Client: The target is the OspG kinase domain-containing protein from Citrobacter youngae: MISLGKFLGGGWDGKVYEDKNHPGFVLKFSAAATAIDLKTEVELFNCYYGENSAVLLNEKTIRMKKISGIPLDEIEGKIFPANAIEKFNEMICKLGDNAIMHQDFHPGNILYDANKNTFNPIDFSNKYGIFFSESEDHPCFTSSADRKSAINKIDENNYIDYITFINDHIL

The starting minibinder is: MLTKKEKLKIVEDIYLFVFDTLNSIVKEIKENNGPEESRKMVYKVSKKFFPILQALGEILDEIEKLPD

A model of the two together, with the target as the first chain:
Amino acid sequence: MISLGKFLGGGWDGKVYEDKNHPGFVLKFSAAATAIDLKTEVELFNCYYGENSAVLLNEKTIRMKKISGIPLDEIEGKIFPANAIEKFNEMICKLGDNAIMHQDFHPGNILYDANKNTFNPIDFSNKYGIFFSESEDHPCFTSSADRKSAINKIDENNYIDYITFINDHIL
Amino acid sequence: MLTKKEKLKIVEDIYLFVFDTLNSIVKEIKENNGPEESRKMVYKVSKKFFPILQALGEILDEIEKLPD
């Protein structure tokens, strides 16, 4: 039985609500996504956050753990500790370690949990598209030059913008 | 002659097979290797699999545009 709680956000891809019957979980509805899109999102989420973190309830609905934090595009003021850039890079590396090609990587899909000092991605997708062909180098290679080269092939301005934003908002 | 729905089902099944195979390989790599070696191995495997997944995704996009 699905019971909707508080509306948490939405976009072209779908809508997210708190799960009234499962505290600590959210319900993600997608009107436009195919079953393959939702199934793969669930599998990527579980790769990143651990087994049983998400489950496909039906062709249009995912139940998943509520990820803690505030979206980067909603953060105001200086809140980051000195090592926040290292933590952001750890997120990038973890995505690569799990073979996640996050094609919708923008500030609204990255949550920052100030209590844990973690950057937590949401809205996973290895959607069909051109982004994959531009990512010949993985951003998680060990050198900063290798990491910048991989991001340059995907979206150099996004990585630089994230690092600049974080650096400008360090306590 | 296959319908749009039948074409989608076939290509979706192939996509999921490739996707699940990649995830299984990644899991095996991580269970049997240290973090630095796993990262390098996953990158090499990802470079082989991602172009295939992208091509299948583009094919799915083209099929979705067909009339019912």

Consultant: Every structure and effect discussed here comes from a structural model, so each is a plausible prediction with no measurement behind it.

Client: What does the binder mutation Val42Ile do?

Consultant: It is predicted to boost binding. Valine on helix 2 only grazes the target's Gly96, Asp97 and Ala99, whereas isoleucine rests against Asp97 and Ala99, probably because its extra carbon fills a gap. Binder Lys30 also gains a hydrogen bond to the Asp97 backbone. This variant becomes the parent.

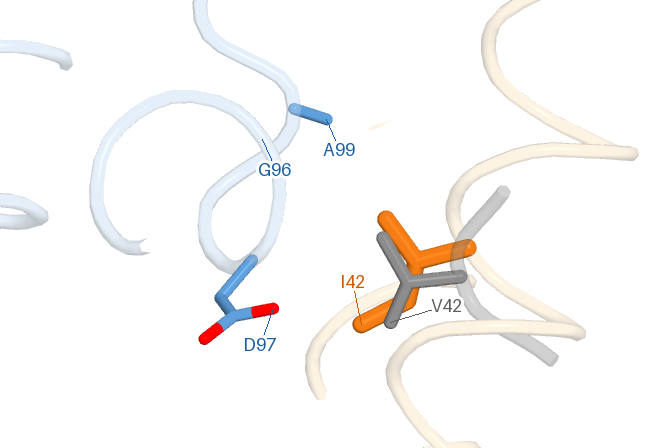
Val42Ile beside target Gly96, Asp97 and Ala99, with the old side chain gray, the new one orange and target residues blue. The close-ups each come from a single predicted structure, whose polar contacts are dashed; a bond that most other predictions lack is treated as absent in the text.

Client: What about Phe17Lys, Ser46Thr and Lys47Met together?

Consultant: This variant is predicted to bind far worse, and has no reliable docked position. In the parent, Phe17 makes no lasting target contact, Ser46 brushes the target's Ala99 and Phe131, and Lys47 skims Ser133 to Ser135. Such light contacts don't explain the loss.

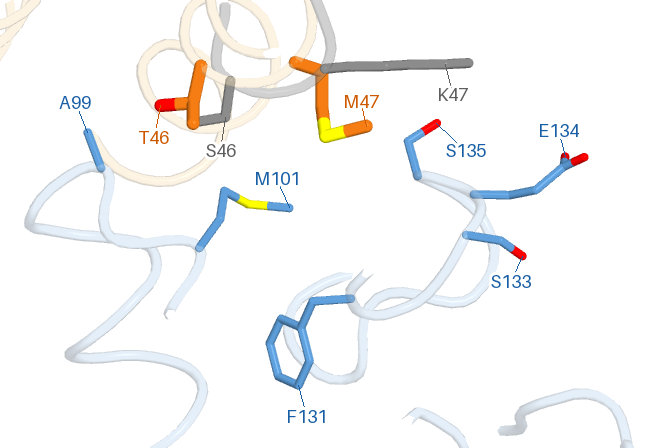
Ser46Thr and Lys47Met near target Ala99, Phe131 and Ser133 to Ser135.

Client: And Phe19His with Phe50Ala and Glu64Tyr?

Consultant: They are predicted to weaken binding severely, leaving the placement uncertain. Phe19 lies against the target's Thr40, Glu43 and Leu44, and Phe50 against Ala99, Met101 and Phe131, while Glu64 hardly reaches Thr34. Losing both hydrophobic rings is a plausible cause, though the mutations can't be separated.

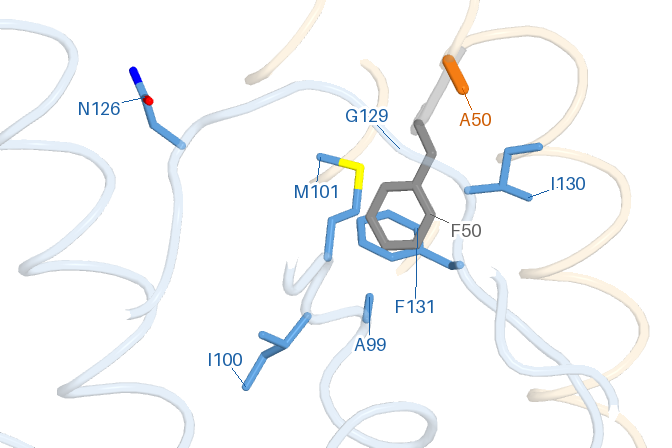
Phe50Ala among target Ala99, Met101 and Phe131.

Client: How do Asp20Tyr and Asn23Met fare?

Consultant: The pair is predicted to strengthen binding. On helix 1, Asp20 puts a negative charge near the target's Glu43, which Asn23 scarcely meets. Tyrosine now leans on Glu43, and methionine covers Glu43 and Leu44, so snug contact likely replaces repulsion. Binder Tyr43, Lys47 and Pro51 also gain contacts along the target loop from Phe131 to Glu134. This is the new parent.

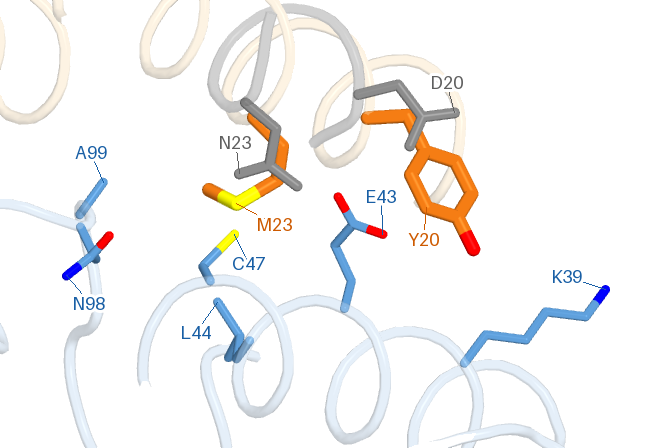
Asp20Tyr and Asn23Met beside target Glu43 and Leu44.

Client: What happens with Phe19Tyr, Arg39Phe and Asp61Gln?

Consultant: Predicted binding diminishes sharply, and the model can't place the binder with confidence. The parent's Arg39 and Asp61 form salt bridges with the target's Asp97 and Lys127 respectively, which neutral replacements cannot do. Tyrosine also adds a hydroxyl where Phe19 meets target Leu44. Any of these could contribute.

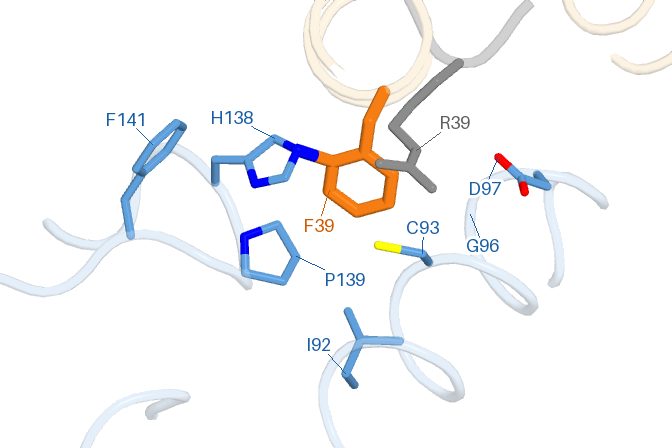
Arg39Phe near target Cys93, Asp97 and Phe141.

Client: How about Leu16Glu, Lys44Glu and Leu60Thr?

Consultant: This variant is predicted to bind better, and becomes the parent. Like leucine, Glu16 touches the target's Ile36, but it turns a simple contact with Lys39 into a salt bridge. Thr60 trades a faint touch on target Ile36 for contact with Lys127, and Glu44 gives up a marginal one with Glu136. Binder Phe19 also reaches target Asn126, while Glu12 leaves Ile36. The charge pairing may help, but no mutation is isolated.

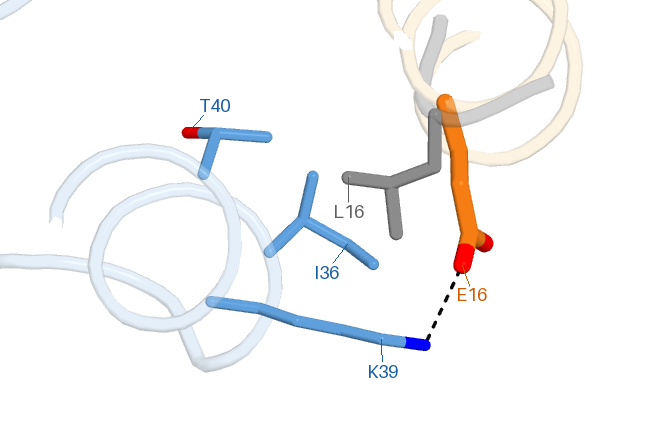
Leu16Glu beside target Ile36, Lys39 and Thr40.

Client: What does Lys30Arg do?

Consultant: It is predicted to diminish binding. Arginine keeps lysine's hydrogen bonds to the target's Asn98 and Asp97 backbone, and adds contact with Asn98, while binder Thr60 loses target Lys127. The local contacts offer no clear reason for the decline.

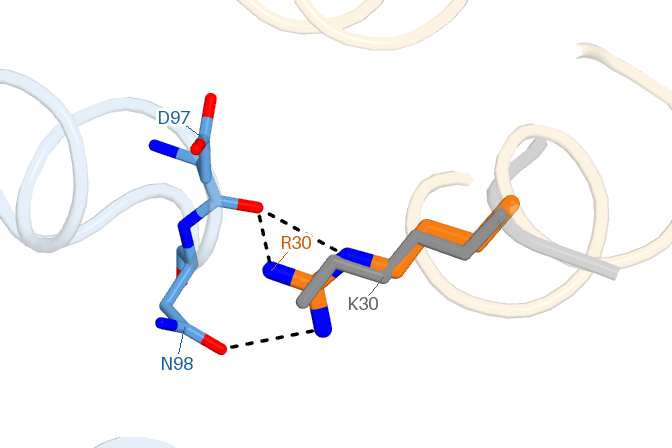
Lys30Arg beside target Asp97 and Asn98.

Client: And Met23Asn?

Consultant: Restoring asparagine is predicted to weaken binding greatly. It hydrogen-bonds to the target's Glu43 but no longer reaches Leu44. That suggests methionine's long, nonpolar side chain is worth more here than a polar bond.

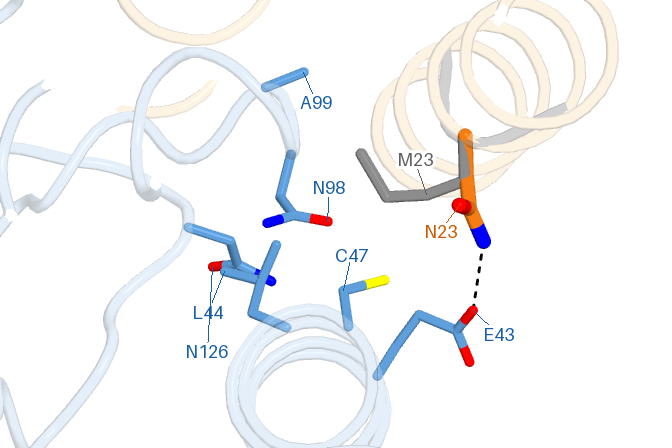
Met23Asn near target Glu43 and Leu44.

Client: What about Ile42Arg?

Consultant: The variant is predicted to bind much worse, with no trustworthy binding arrangement. Although the target's Asp97 offers an opposite charge, the space isoleucine fills beside Ala99 is probably too tight for a long, charged side chain.

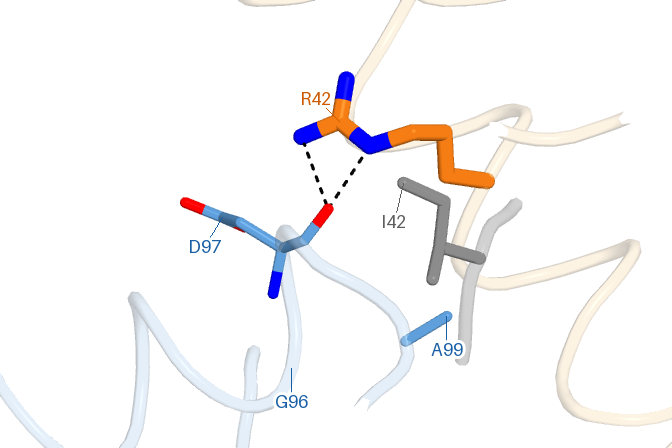
Ile42Arg beside target Gly96, Asp97 and Ala99.

Client: How do Glu12Val, Met23Leu and Arg39Gln fare?

Consultant: They are predicted to diminish binding steeply, and the docking becomes doubtful. Glu12 only skirts the target's Thr34 and Ile36. Branched leucine may fit Glu43 and Leu44 less well than methionine does, and glutamine cannot keep the salt bridge from Arg39 to target Asp97. Their separate shares are unknown.

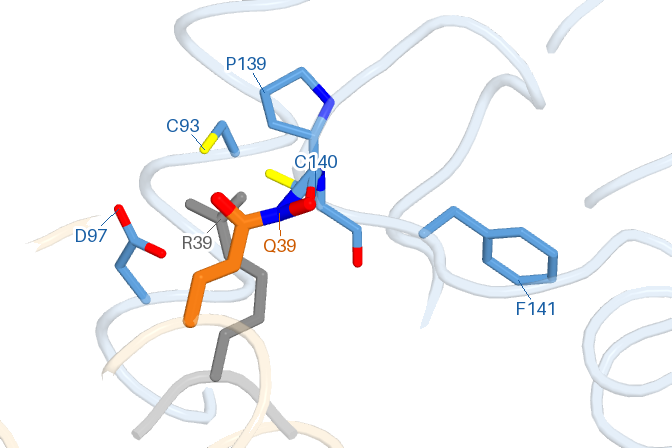
Arg39Gln near target Cys93, Asp97 and Cys140.

Client: And Lys48Ile with Glu64Ser?

Consultant: Predicted binding is essentially unchanged, so the parent stays. Neither position holds a lasting target contact before or after, which probably explains the tolerance. Binder Tyr43 merely exchanges target Glu134 for His138.

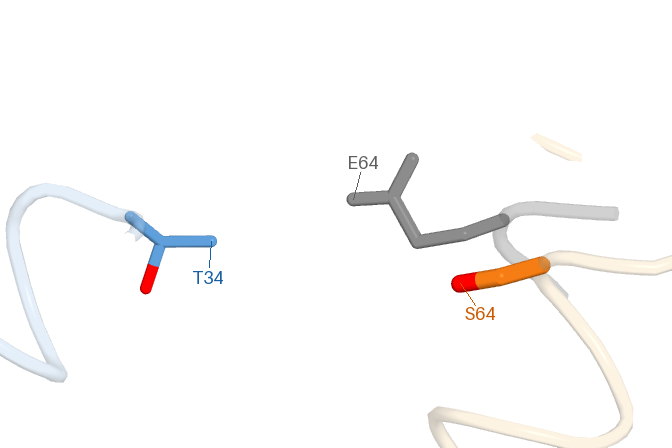
Glu64Ser near target Thr34.

Client: What does Tyr20His do?

Consultant: It is predicted to weaken binding substantially. Tyrosine spans the target's Lys39 and Glu43, whereas histidine touches and hydrogen-bonds to Glu43 alone. Despite gains elsewhere, binder Tyr15, Phe19 and Met23 each lose a contact, so the larger ring may help seat helix 1.

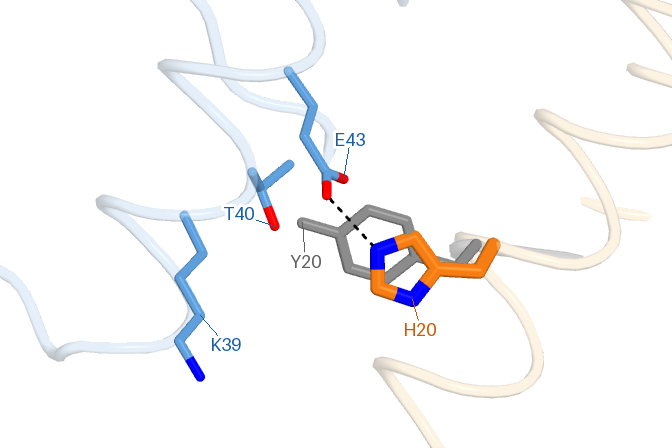
Tyr20His beside target Lys39, Thr40 and Glu43.

Client: What about Glu16Ala, Phe19Val and Lys30Gly?

Consultant: This variant is predicted to bind far worse, and its position is unresolved. The smaller residues cannot supply the salt bridge to target Lys39, the ring against Thr40 and Leu44, or the side-chain hydrogen bonds to Asp97 and Asn98. Glycine may also loosen the helix.

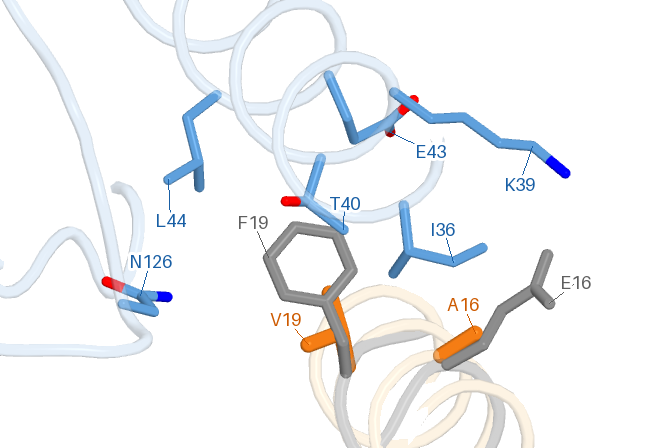
Phe19Val and Glu16Ala overlaid on the parent's pose, near target Ile36, Lys39, Thr40 and Leu44.

Client: And Lys40Arg?

Consultant: It is predicted to leave binding about level, and isn't kept. Arginine settles against the target's Phe141, which lysine only brushes, but that contact apparently adds little.

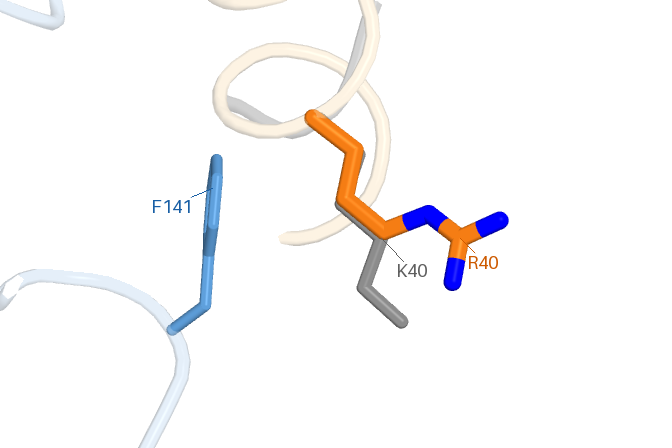
Lys40Arg beside target Phe141.

Client: How do Phe19Gln and Arg39His fare?

Consultant: Together they are predicted to diminish binding heavily. Gln19 hydrogen-bonds to the target's Asn126 but abandons Thr40, Glu43 and Leu44. His39 replaces the salt bridge to target Asp97 with a hydrogen bond and loses Cys93 and Cys140. Binder Tyr15, Tyr20 and Tyr43 shed contacts too. The new bonds seem a poor exchange for buried surface and paired charges.

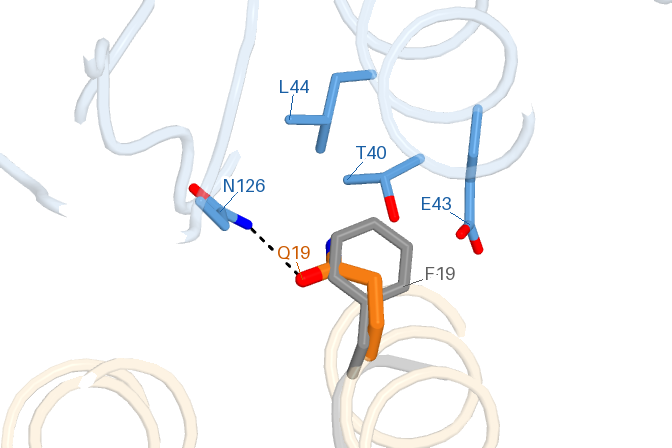
Phe19Gln among target Thr40, Glu43, Leu44 and Asn126.

Client: What about Glu16Pro with Ser46Asp?

Consultant: They are predicted to weaken binding drastically, and no dependable complex emerges. Proline removes the salt bridge to target Lys39 and may kink helix 1. Aspartate brings a charge where serine sits against target Phe131. Either could be responsible.

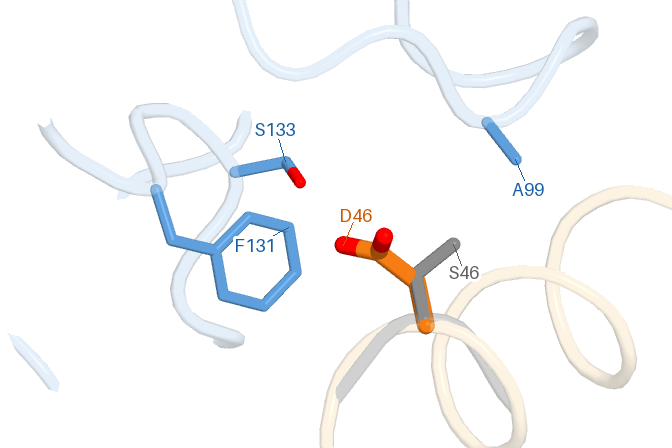
Ser46Asp overlaid on the parent's pose, near target Ala99, Phe131 and Ser133.

Client: And Tyr43Phe with Lys47Glu?

Consultant: The variant is predicted to bind about as well as the parent, which stays. Phe43 loses tyrosine's hydrogen bonds to the backbone of target Ser133 and Ser135, and lies against Gly96, His138, Cys140 and Phe141. Glu47 moves from target Phe131 to Ser133, near the like charge of Glu134. The new ring contacts may offset these costs.

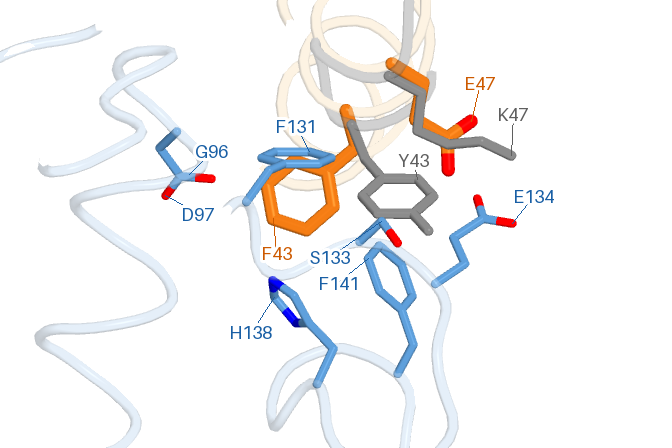
Tyr43Phe and Lys47Glu near target Phe131, Ser133, Glu134, His138 and Phe141.

Client: What happens with Glu16Leu, Tyr20Lys and Met23Arg?

Consultant: This variant is predicted to bind worse. Leu16 keeps the target's Ile36 but loses the Lys39 salt bridge, while Lys20 pairs with Glu43 and leaves Lys39. Arg23 retains target Glu43 and Leu44 and adds hydrogen bonds to the backbone of Asn98 and Ala99. These gains apparently fail to cover the losses at Lys39.

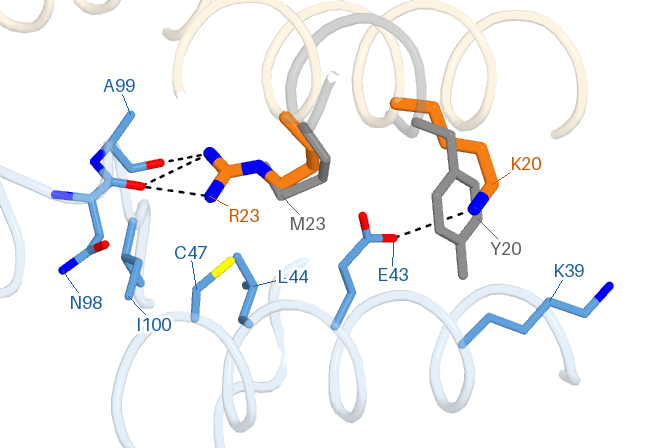
Met23Arg and Tyr20Lys near target Lys39, Glu43, Leu44, Asn98 and Ala99.

Client: And Tyr43Phe alone?

Consultant: No real change in binding is predicted, and the parent stands. The hydrogen bonds to the target backbone disappear, but the ring still meets Phe131, Ser133 and Phe141, and gains His138. The hydroxyl therefore looks dispensable.

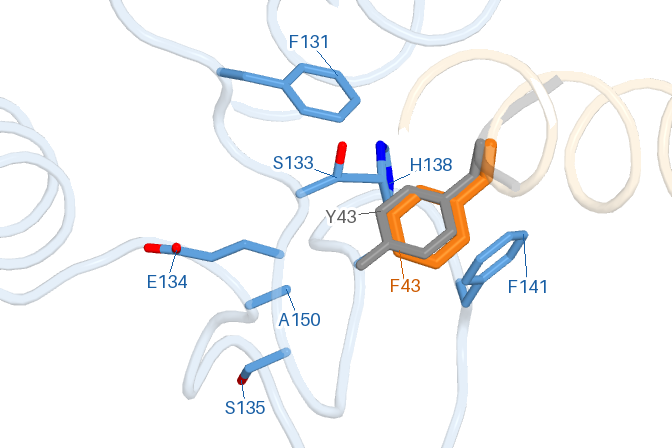
Tyr43Phe among target Phe131, Ser133, His138 and Phe141.

Client: Which design is best overall?

Consultant: The one carrying Leu16Glu, Asp20Tyr, Asn23Met, Val42Ile, Lys44Glu and Leu60Thr. It is predicted to bind far better than the starting design, with a confidently modelled interface.

Its sequence is: MLTKKEKLKIVEDIYEFVFYTLMSIVKEIKENNGPEESRKMIYEVSKKFFPILQALGEITDEIEKLPD

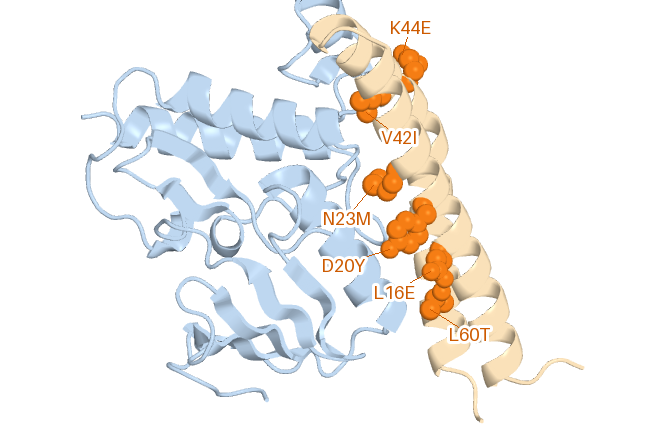
The final complex, with the target pale blue, the binder pale orange and side chains that differ from the start as orange spheres.

Client: What does this target want from a binder?

Consultant: On helix 1, the predictions favor Tyr20 and Met23 spread over the target's Lys39, Glu43 and Leu44. On helix 2, they favor compact, hydrophobic Ile42 beside target Ala99, and accept either tyrosine or phenylalanine at 43.

With less certainty, since they change only in combinations, the predictions support aromatic Phe19 and Phe50 against target Leu44 and Met101 respectively, and small Ser46 by Phe131. The same goes for Glu16 facing target Lys39, Arg39 facing Asp97, and Asp61 by Tyr128. Binder positions 40, 48 and 64 look tolerant.

They argue against arginine at 30 or 42, and against shorter polar residues at 20 or 23, where a new hydrogen bond does not appear to repay the lost contact surface.